A phenylalanine on an early helix of SpoT, the bacterial (p)ppGpp synthase/hydrolase, lay in the middle of the binding site, among nonpolar side chains ringed by charged ones. A 63-residue minibinder covered this patch with its second and third helices. All structures were computed, and every statement about binding came from prediction rather than measurement.

Target sequence: MRYGEAFDEAFLFASRLHRDQTRKQSETPYITHLLAVAALVGEAGGTETEIIAALLHDAVEDQGGAPIAAEIERRFGLDVARIVLACTDTDQTPKPPWRERKAAFLERLRQSDRSVGLVVAADKLHNARSTLEELQVKGESVWEKFTTGREGSLWYYREVIDALESLPALPLLPLLEQTVDALEGWHKETLGD

Starting binder: MKLTKEEAKKKFKEYGLGGYLEILLRINKIRKSLGGKFESDEAALEKMMATFLEAYEERKKRR

Computed backbone of the complex, before any changes:
């Protein structure tokens, strides 16, 4: 396999798999989130494996569970599949309550490695930045699209940061902390109202 | 649907998708850094833009 070929295949695979998916309450194609996360991982010095895993990090959770995990392993190898599965919240049906799912995920994240931590940090950084941008346009109503609102979202961001601090130093973690600080400190006066 | 780079850029501008084009440009730099070689970096970027636009246009048609 030549370098660059695996990335192109992953891009096409993710594009096809998430073709009908959008960001929450938006017409924005979900692939934009995946590309942004992959770019953050790469810009932070991530390996090809980590970049591909970033691109595919929601595939198992959003698009088909175990069959998709097997397909990822077959196409991209065990290391990519491992990272994607480690980023997956739950495989239970019905899903446990939100706080329980996140607590279980956080426990696994603390026991994970730098590769998983890098992808999770990039994912949360992109989400936090997107929310901060929406706050500047729409104000506090942005929180309504999240089941647990502002309080739950900020709790989860802080818990993820805490879990990531237990891993080998991550280049994106200071940026994530800074962005979450801005989210927590955001108020209507920042919009110039 | 096959688009040249310039045709694709026009569609991004027409649809107001400049921020997403920026993301594609960033990821293309990462792709280059992985050391792969194919036809050209222009061809790779062209393919990514076309793939994105196809998905976008398909979704608009379903509404």
């Amino acid at each position: 396999m030549r370098y660059g070929e695996a990335f192109d295949e992953a891009f096409l695979f993710a594009s096809r798999l998430h073709r009908d998916q959008t960001r929450k309450q938006s017409e924005t194609p979900y692939i934009t989130h995946l590309l942004a996360v992959a770019a953050l991982v790469g810009e932070a010095g991530g390996t090809e494996t980590e970049i591909i895993a970033a691109l595919l990090h929601d595939a198992v959770e959003d698009q088909g569970g175990a069959p998709i995990a097997a397909e990822i392993e077959r196409r991209f190898g065990l290391d990519v599949a491992r990272i994607v599965l480690a980023c997956t919240d739950t495989d239970q049906t019905p899903k446990p309550p939100w706080r329980e799912r996140k607590a279980a995920f956080l426990e696994r994240l603390r026991q994970s490695d730098r590769s998983v931590g890098l992808v999770v940090a990039a994912d949360k950084l992109h989400n936090a930045r997107s929310t901060l941008e929406e706050l500047q346009v729409k104000g506090e109503s942005v929180w309504e699209k999240f089941t647990t609102g502002r309080e739950g979202s900020l709790w989860y961001y802080r818990e993820v940061i805490d879990a990531l601090e237990s891993l080998p130093a991550l280049p994106l973690l200071p940026l994530l902390e800074q962005t979450v600080d801005a989210l927590e400190g955001w108020h209507k006066e920042t919009l110039g109202d | 649907m096959k688009l040249t780079k310039e045709e694709a850029k026009k569609k991004f501008k027409e649809y107001g998708l400049g921020g997403y084009l920026e993301i594609l440009l960033r990821i293309n730099k990462i792709r280059k850094s992985l050391g792969g070689k194919f036809e050209s970096d222009e061809a790779a970027l062209e393919k990514m833009m076309a793939t994105f636009l196809e998905a976008y246009e398909e979704r608009k048609k379903r509404r």

## Trial 1: positions 23 and 63

With I23M+R63L, the modelled interface deteriorated. In helix 2, I23 had rested on target L35 and A36, while the terminal R63 had formed a salt bridge with target E27. The variant could not be placed reliably. Leucine cannot form that bridge and methionine is more flexible than isoleucine, so either mutation may have contributed.

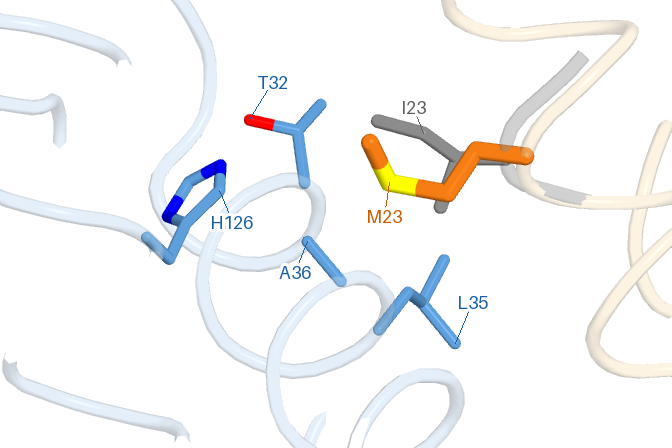
I23M near target T32, L35 and A36, with the old side chain gray, the new one orange and target residues blue. Throughout, dashed lines are the polar contacts of just the one model drawn; only those that persist from model to model count as bonds in the text.

## Trial 2: positions 20 and 62

Y20T+R62K made the modelled interaction much stronger and became the parent sequence. Y20, in helix 2, had hydrogen-bonded to target T28 and lain against T28 and T32. The smaller threonine hydrogen-bonded to target T32 instead, and binder F52 lost contact with that residue. In helix 3, K62 kept the salt bridge to target D20, though near the like-charged R19. A compact hydroxyl side chain may suit position 20, but neither mutation was tested alone.

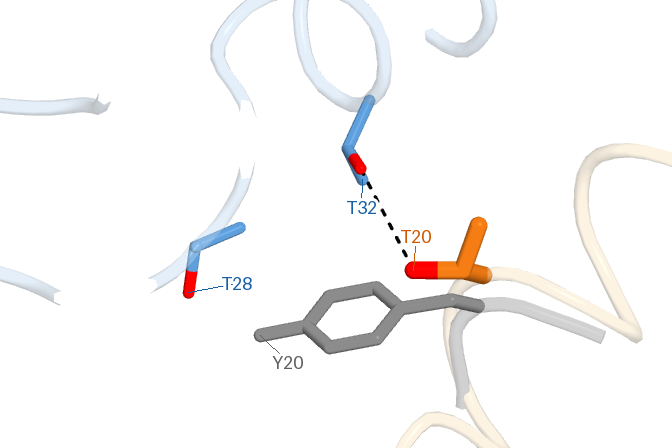
Y20T beside target T28 and T32.

## Trial 3: positions 34 and 56

The modelled interface deteriorated sharply with L34I+Y56D, and no dependable pose emerged. L34 in helix 2 had touched target E48, and Y56 in helix 3 had covered target P29. Aromatic rings pack well against proline, so a short, charged aspartate was plausibly a poor substitute, though the altered branching at 34 could also have mattered.

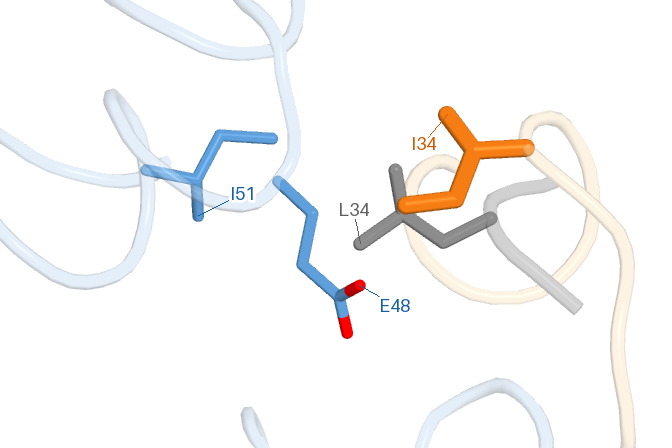
L34I, overlaid on the parent's pose, with target E48 and I51.

## Trial 4: positions 31 and 59

R31K+R59S improved the modelled interface, and both mutations were carried forward. In helix 2, lysine preserved arginine's contact with target F7 and salt bridge to D8. In helix 3, R59 had simply leaned on target D20, whereas serine hydrogen-bonded to D20 and the R19 backbone, suggesting that a short polar group fitted this loop.

Elsewhere, binder L24 reached target F11 and binder K47 paired with target D8. Binder I27 lost target A38, and R63 lost its bridge to target E27.

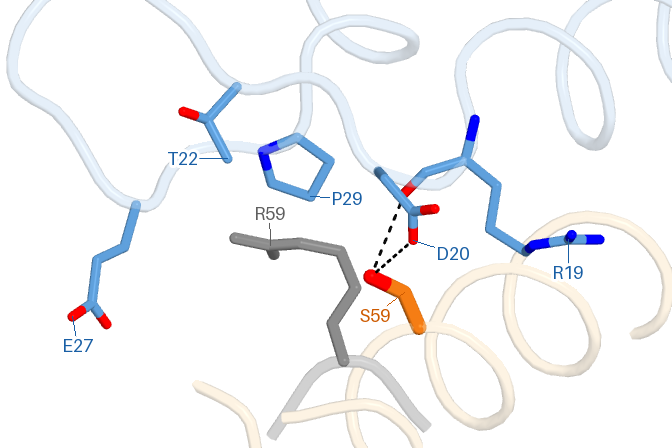
R59S among target R19, D20, T22 and E27.

## Trial 5: positions 34 and 63

After L34F+R63S, the modelled interaction got much weaker. Phenylalanine kept leucine's contact with target E48 and added target I51, while position 63 had no steady partner before or after. Binder K47 stopped packing against target D8, but these small shifts did not explain so large a decline.

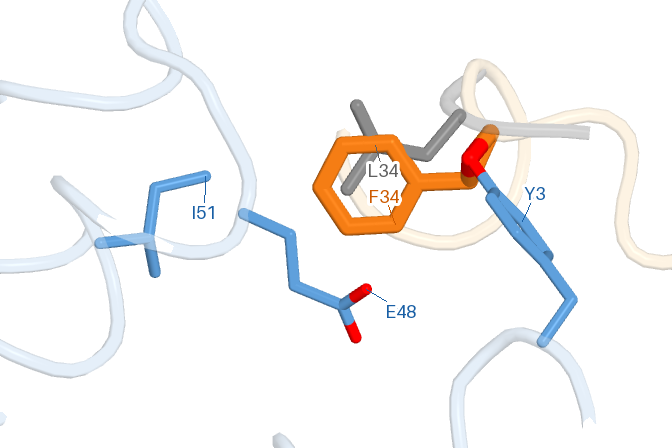
L34F with target Y3, E48 and I51.

## Trial 6: positions 24, 37, 58 and 62

L24W+K37W+E58Y+K62N greatly weakened the modelled interaction and left the binder's placement uncertain. L24 had nestled against target F11 and L35, where tryptophan may have been too bulky. Loop residue K37 and helix 3 residue E58 had only grazed target Y3 and R19, respectively. Asparagine at 62 also removed the charge that had paired with target D20.

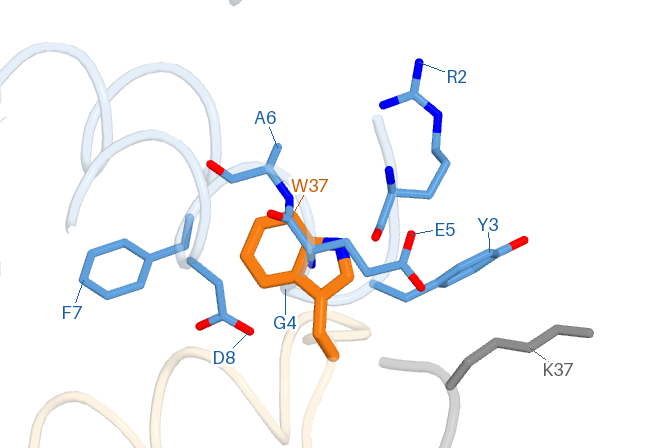
K37W, superimposed on the parent's pose, near target R2, Y3 and G4.

## Trial 7: positions 30 and 51

I30A+T51M caused a large deterioration of the modelled interface. I30 in helix 2 had spanned target A39, G42 and E43, but alanine reached only G42. In helix 3, methionine kept threonine's contacts with target F11 and L12 and added D8. Binder F52 shifted from target P29 to L35, and binder K47 no longer packed against target D8. Lost coverage at 30 was a likely cost, although the rearrangement around 51 could have shared the blame.

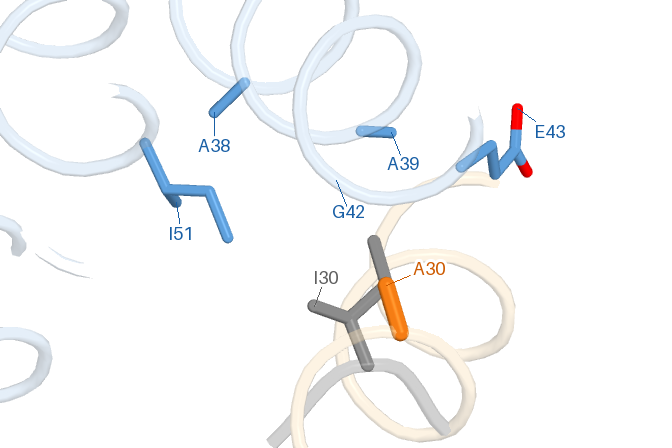
I30A facing target A39, G42 and E43.

## Trial 8: positions 36 and 52

With G36A+F52R, the modelled interaction became far weaker, and the pose was unresolved. G36, in the loop between helices 2 and 3, had merely brushed target Y3. F52 in helix 3 had sat on target P29 and I31, a nonpolar surface that probably offered little to arginine's charge.

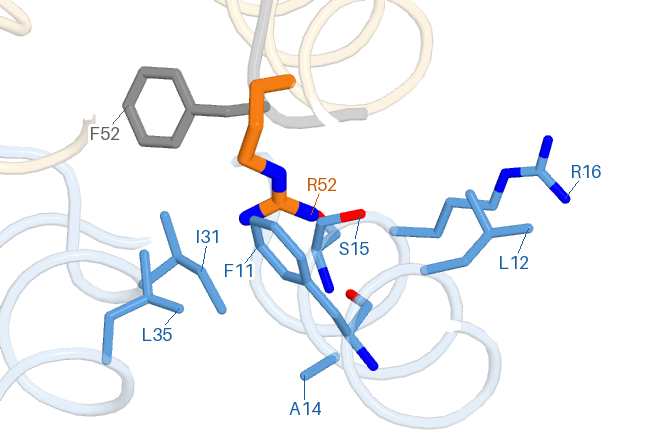
F52R, placed on the parent's pose, near target F11, S15, I31 and L35.

## Trial 9: positions 17, 27, 30 and 47

L17Y+I27V+I30V+K47R left the modelled interface much worse. In helix 2, L17 had hardly reached target P29, whereas tyrosine packed against T28 and P29 and hydrogen-bonded to the target backbone at E27 and T28. R47 in helix 3 kept the salt bridge to target D8 but not the packing.

Both valines lost reach: V27 gave up target L35, and V30 gave up target A39 and E43. The hydrogen bonds from binder T20 to target T32 and from binder S59 to target R19 also disappeared. These losses apparently outweighed the tyrosine's new contacts.

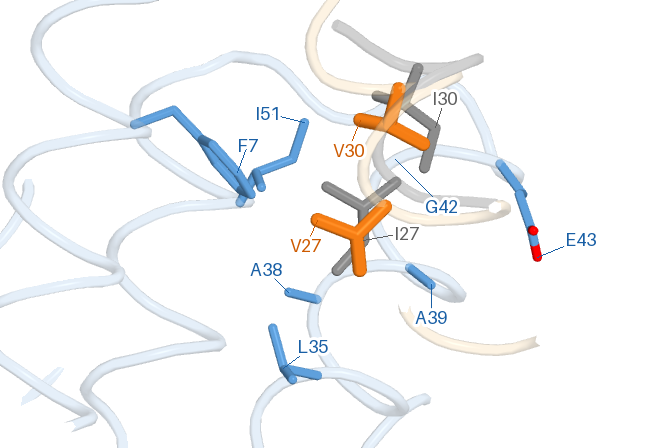
I30V and I27V opposite target F7, L35, A39, G42 and E43.

## Trial 10: positions 20, 30, 62 and 63

The modelled interaction weakened steeply with T20D+I30F+K62R+R63Q, which gave no trustworthy pose. Aspartate removed the binder hydroxyl that had bonded to target T32, and phenylalanine may have crowded the target helix around A39 and G42. The other mutations looked milder, since position 62 stayed positive and R63 had lacked a steady partner.

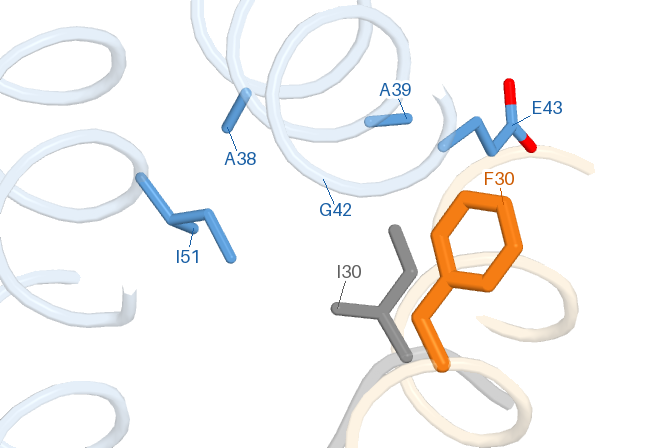
I30F, overlaid on the parent's pose, against target A39, G42 and E43.

## Trial 11: positions 36, 37, 44 and 63

G36D+K37F+A44K+R63Q made the modelled interface deteriorate severely, with no reliable placement. G36 and K37 had only skimmed target Y3, and neither A44 in helix 3 nor R63 had held a lasting contact. The old contacts therefore offered no clear explanation.

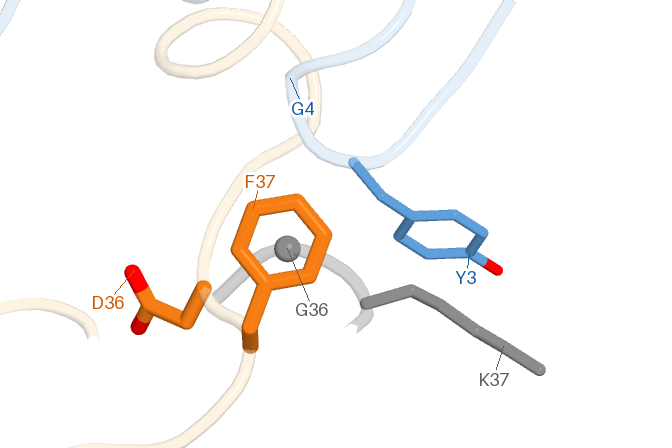
K37F and G36D, set onto the parent's pose, beside target Y3 and G4.

## Trial 12: positions 27 and 31

I27V+K31L gave a far weaker modelled interaction. I27 had fitted among target F7, L35 and A39, and K31 had touched target F7 while pairing with D8. The new pose was uncertain, but less nonpolar bulk and a missing positive charge could both have loosened helix 2.

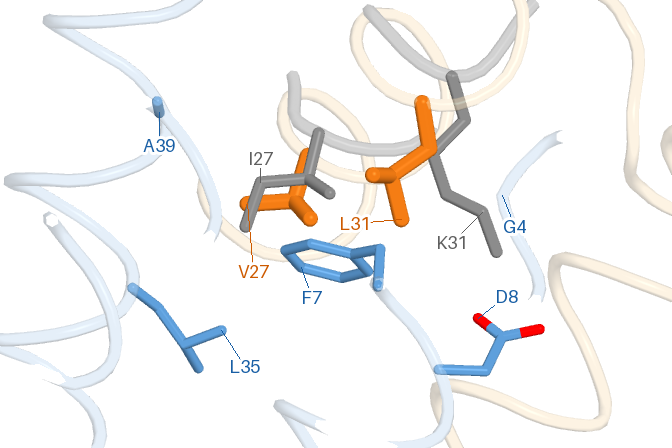
I27V and K31L, superimposed on the parent's pose, with target F7, D8, L35 and A39.

## Trial 13: positions 31 and 55

Under K31Y+A55D, the modelled interface deteriorated greatly and no pose could be trusted. Tyrosine, like leucine, could not replace the salt bridge to target D8. A55 in helix 3 had sat against target S15, perhaps too closely to admit a larger, charged group.

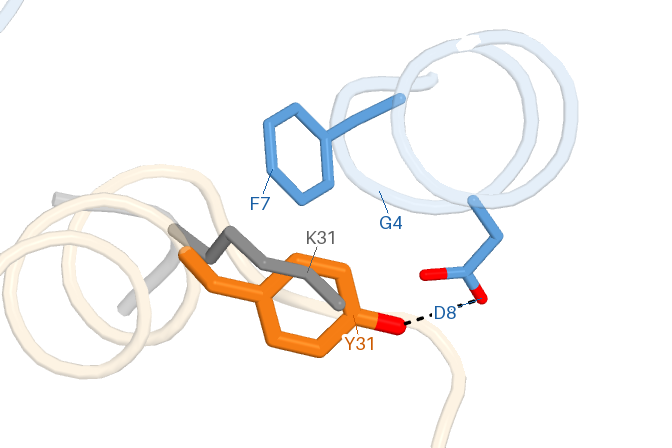
K31Y near target G4, F7 and D8.

## Trial 14: positions 31, 36, 51 and 62

K31R+G36D+T51I+K62R strengthened the modelled interaction and became the parent sequence. R31 retained the contacts with target F7 and D8 and added a hydrogen bond to the G4 backbone. D36 settled against target G4, despite the like-charged E48 nearby. Binder I51 met target F11 and L12, as threonine had, but with a wholly nonpolar side chain that plausibly matched them better. R62 kept the bridge to target D20.

No single mutation could be credited, and G36D and K62R had each appeared in much poorer combinations.

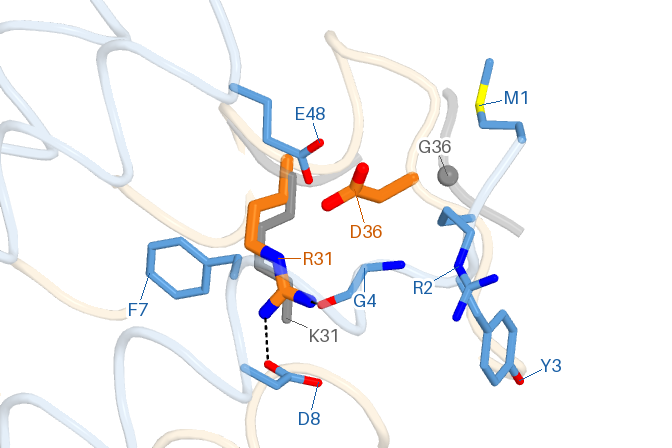
K31R and G36D with target Y3, G4, F7, D8 and E48.

## Trial 15: positions 59 and 62

S59E+R62W made the modelled interaction much weaker. Neither new side chain held a steady contact, so the hydrogen bonds to target R19 and D20 and the salt bridge to D20 were gone. Glutamate may also have been repelled by that aspartate. Helix 3 gained contacts with target D8, L12 and R16, but binder T20, D36 and Y56 lost target T32, G4 and P29, respectively, suggesting that the binder had shifted.

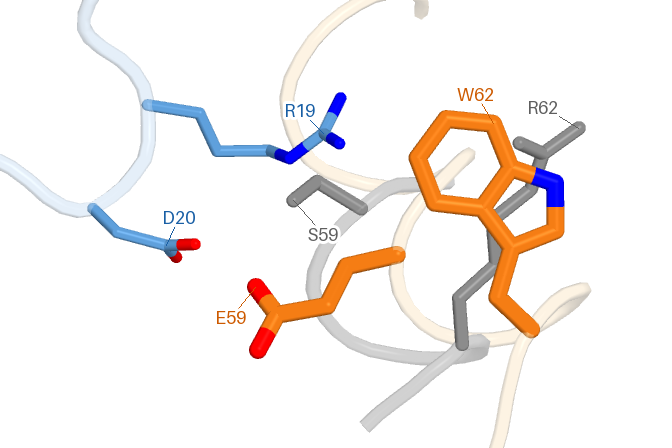
S59E and R62W near target R19 and D20, with the old binder overlaid on the new pose.

## The best design

The trial 14 sequence ranked highest, with a modelled interaction far stronger than the starting binder's. Positions 31 and 62 had returned to arginine, leaving a net change of Y20T+G36D+T51I+R59S.

Final binder: MKLTKEEAKKKFKEYGLGGTLEILLRINKIRKSLGDKFESDEAALEKMMAIFLEAYEESKKRR

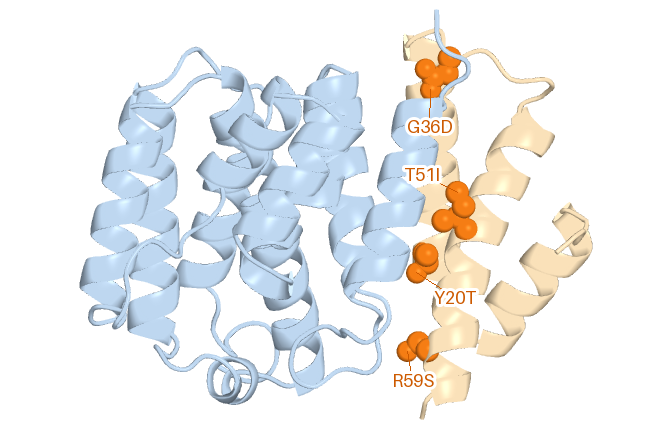
The final complex, with the target pale blue, the binder pale orange and side chains that differ from the start as orange spheres.

## What the predictions favored

The predictions favored a nonpolar centre. Binder I23, L24, I27 and I30 covered the target surface around F7, F11, L35 and A39. Binder M48 and I51 met target F11, the aromatic F52 and Y56 lay on target P29, and the small A55 fitted against target S15.

At the rim, they favored short hydroxyl side chains at binder positions 20 and 59, facing target T32 and the R19–D20 loop. Positive residues at binder 26, 31, 47 and 62 matched target E43, D8 and D20, with either lysine or arginine serving at 31 and 62.

The changes to avoid, all inferred from combined mutations, were shrinking binder I27 or I30, placing bulky rings at 24, 30 or 34, adding charge at 52, 55 or 56, introducing acids at 20 or 59, and removing the positive charge at 31 or 62.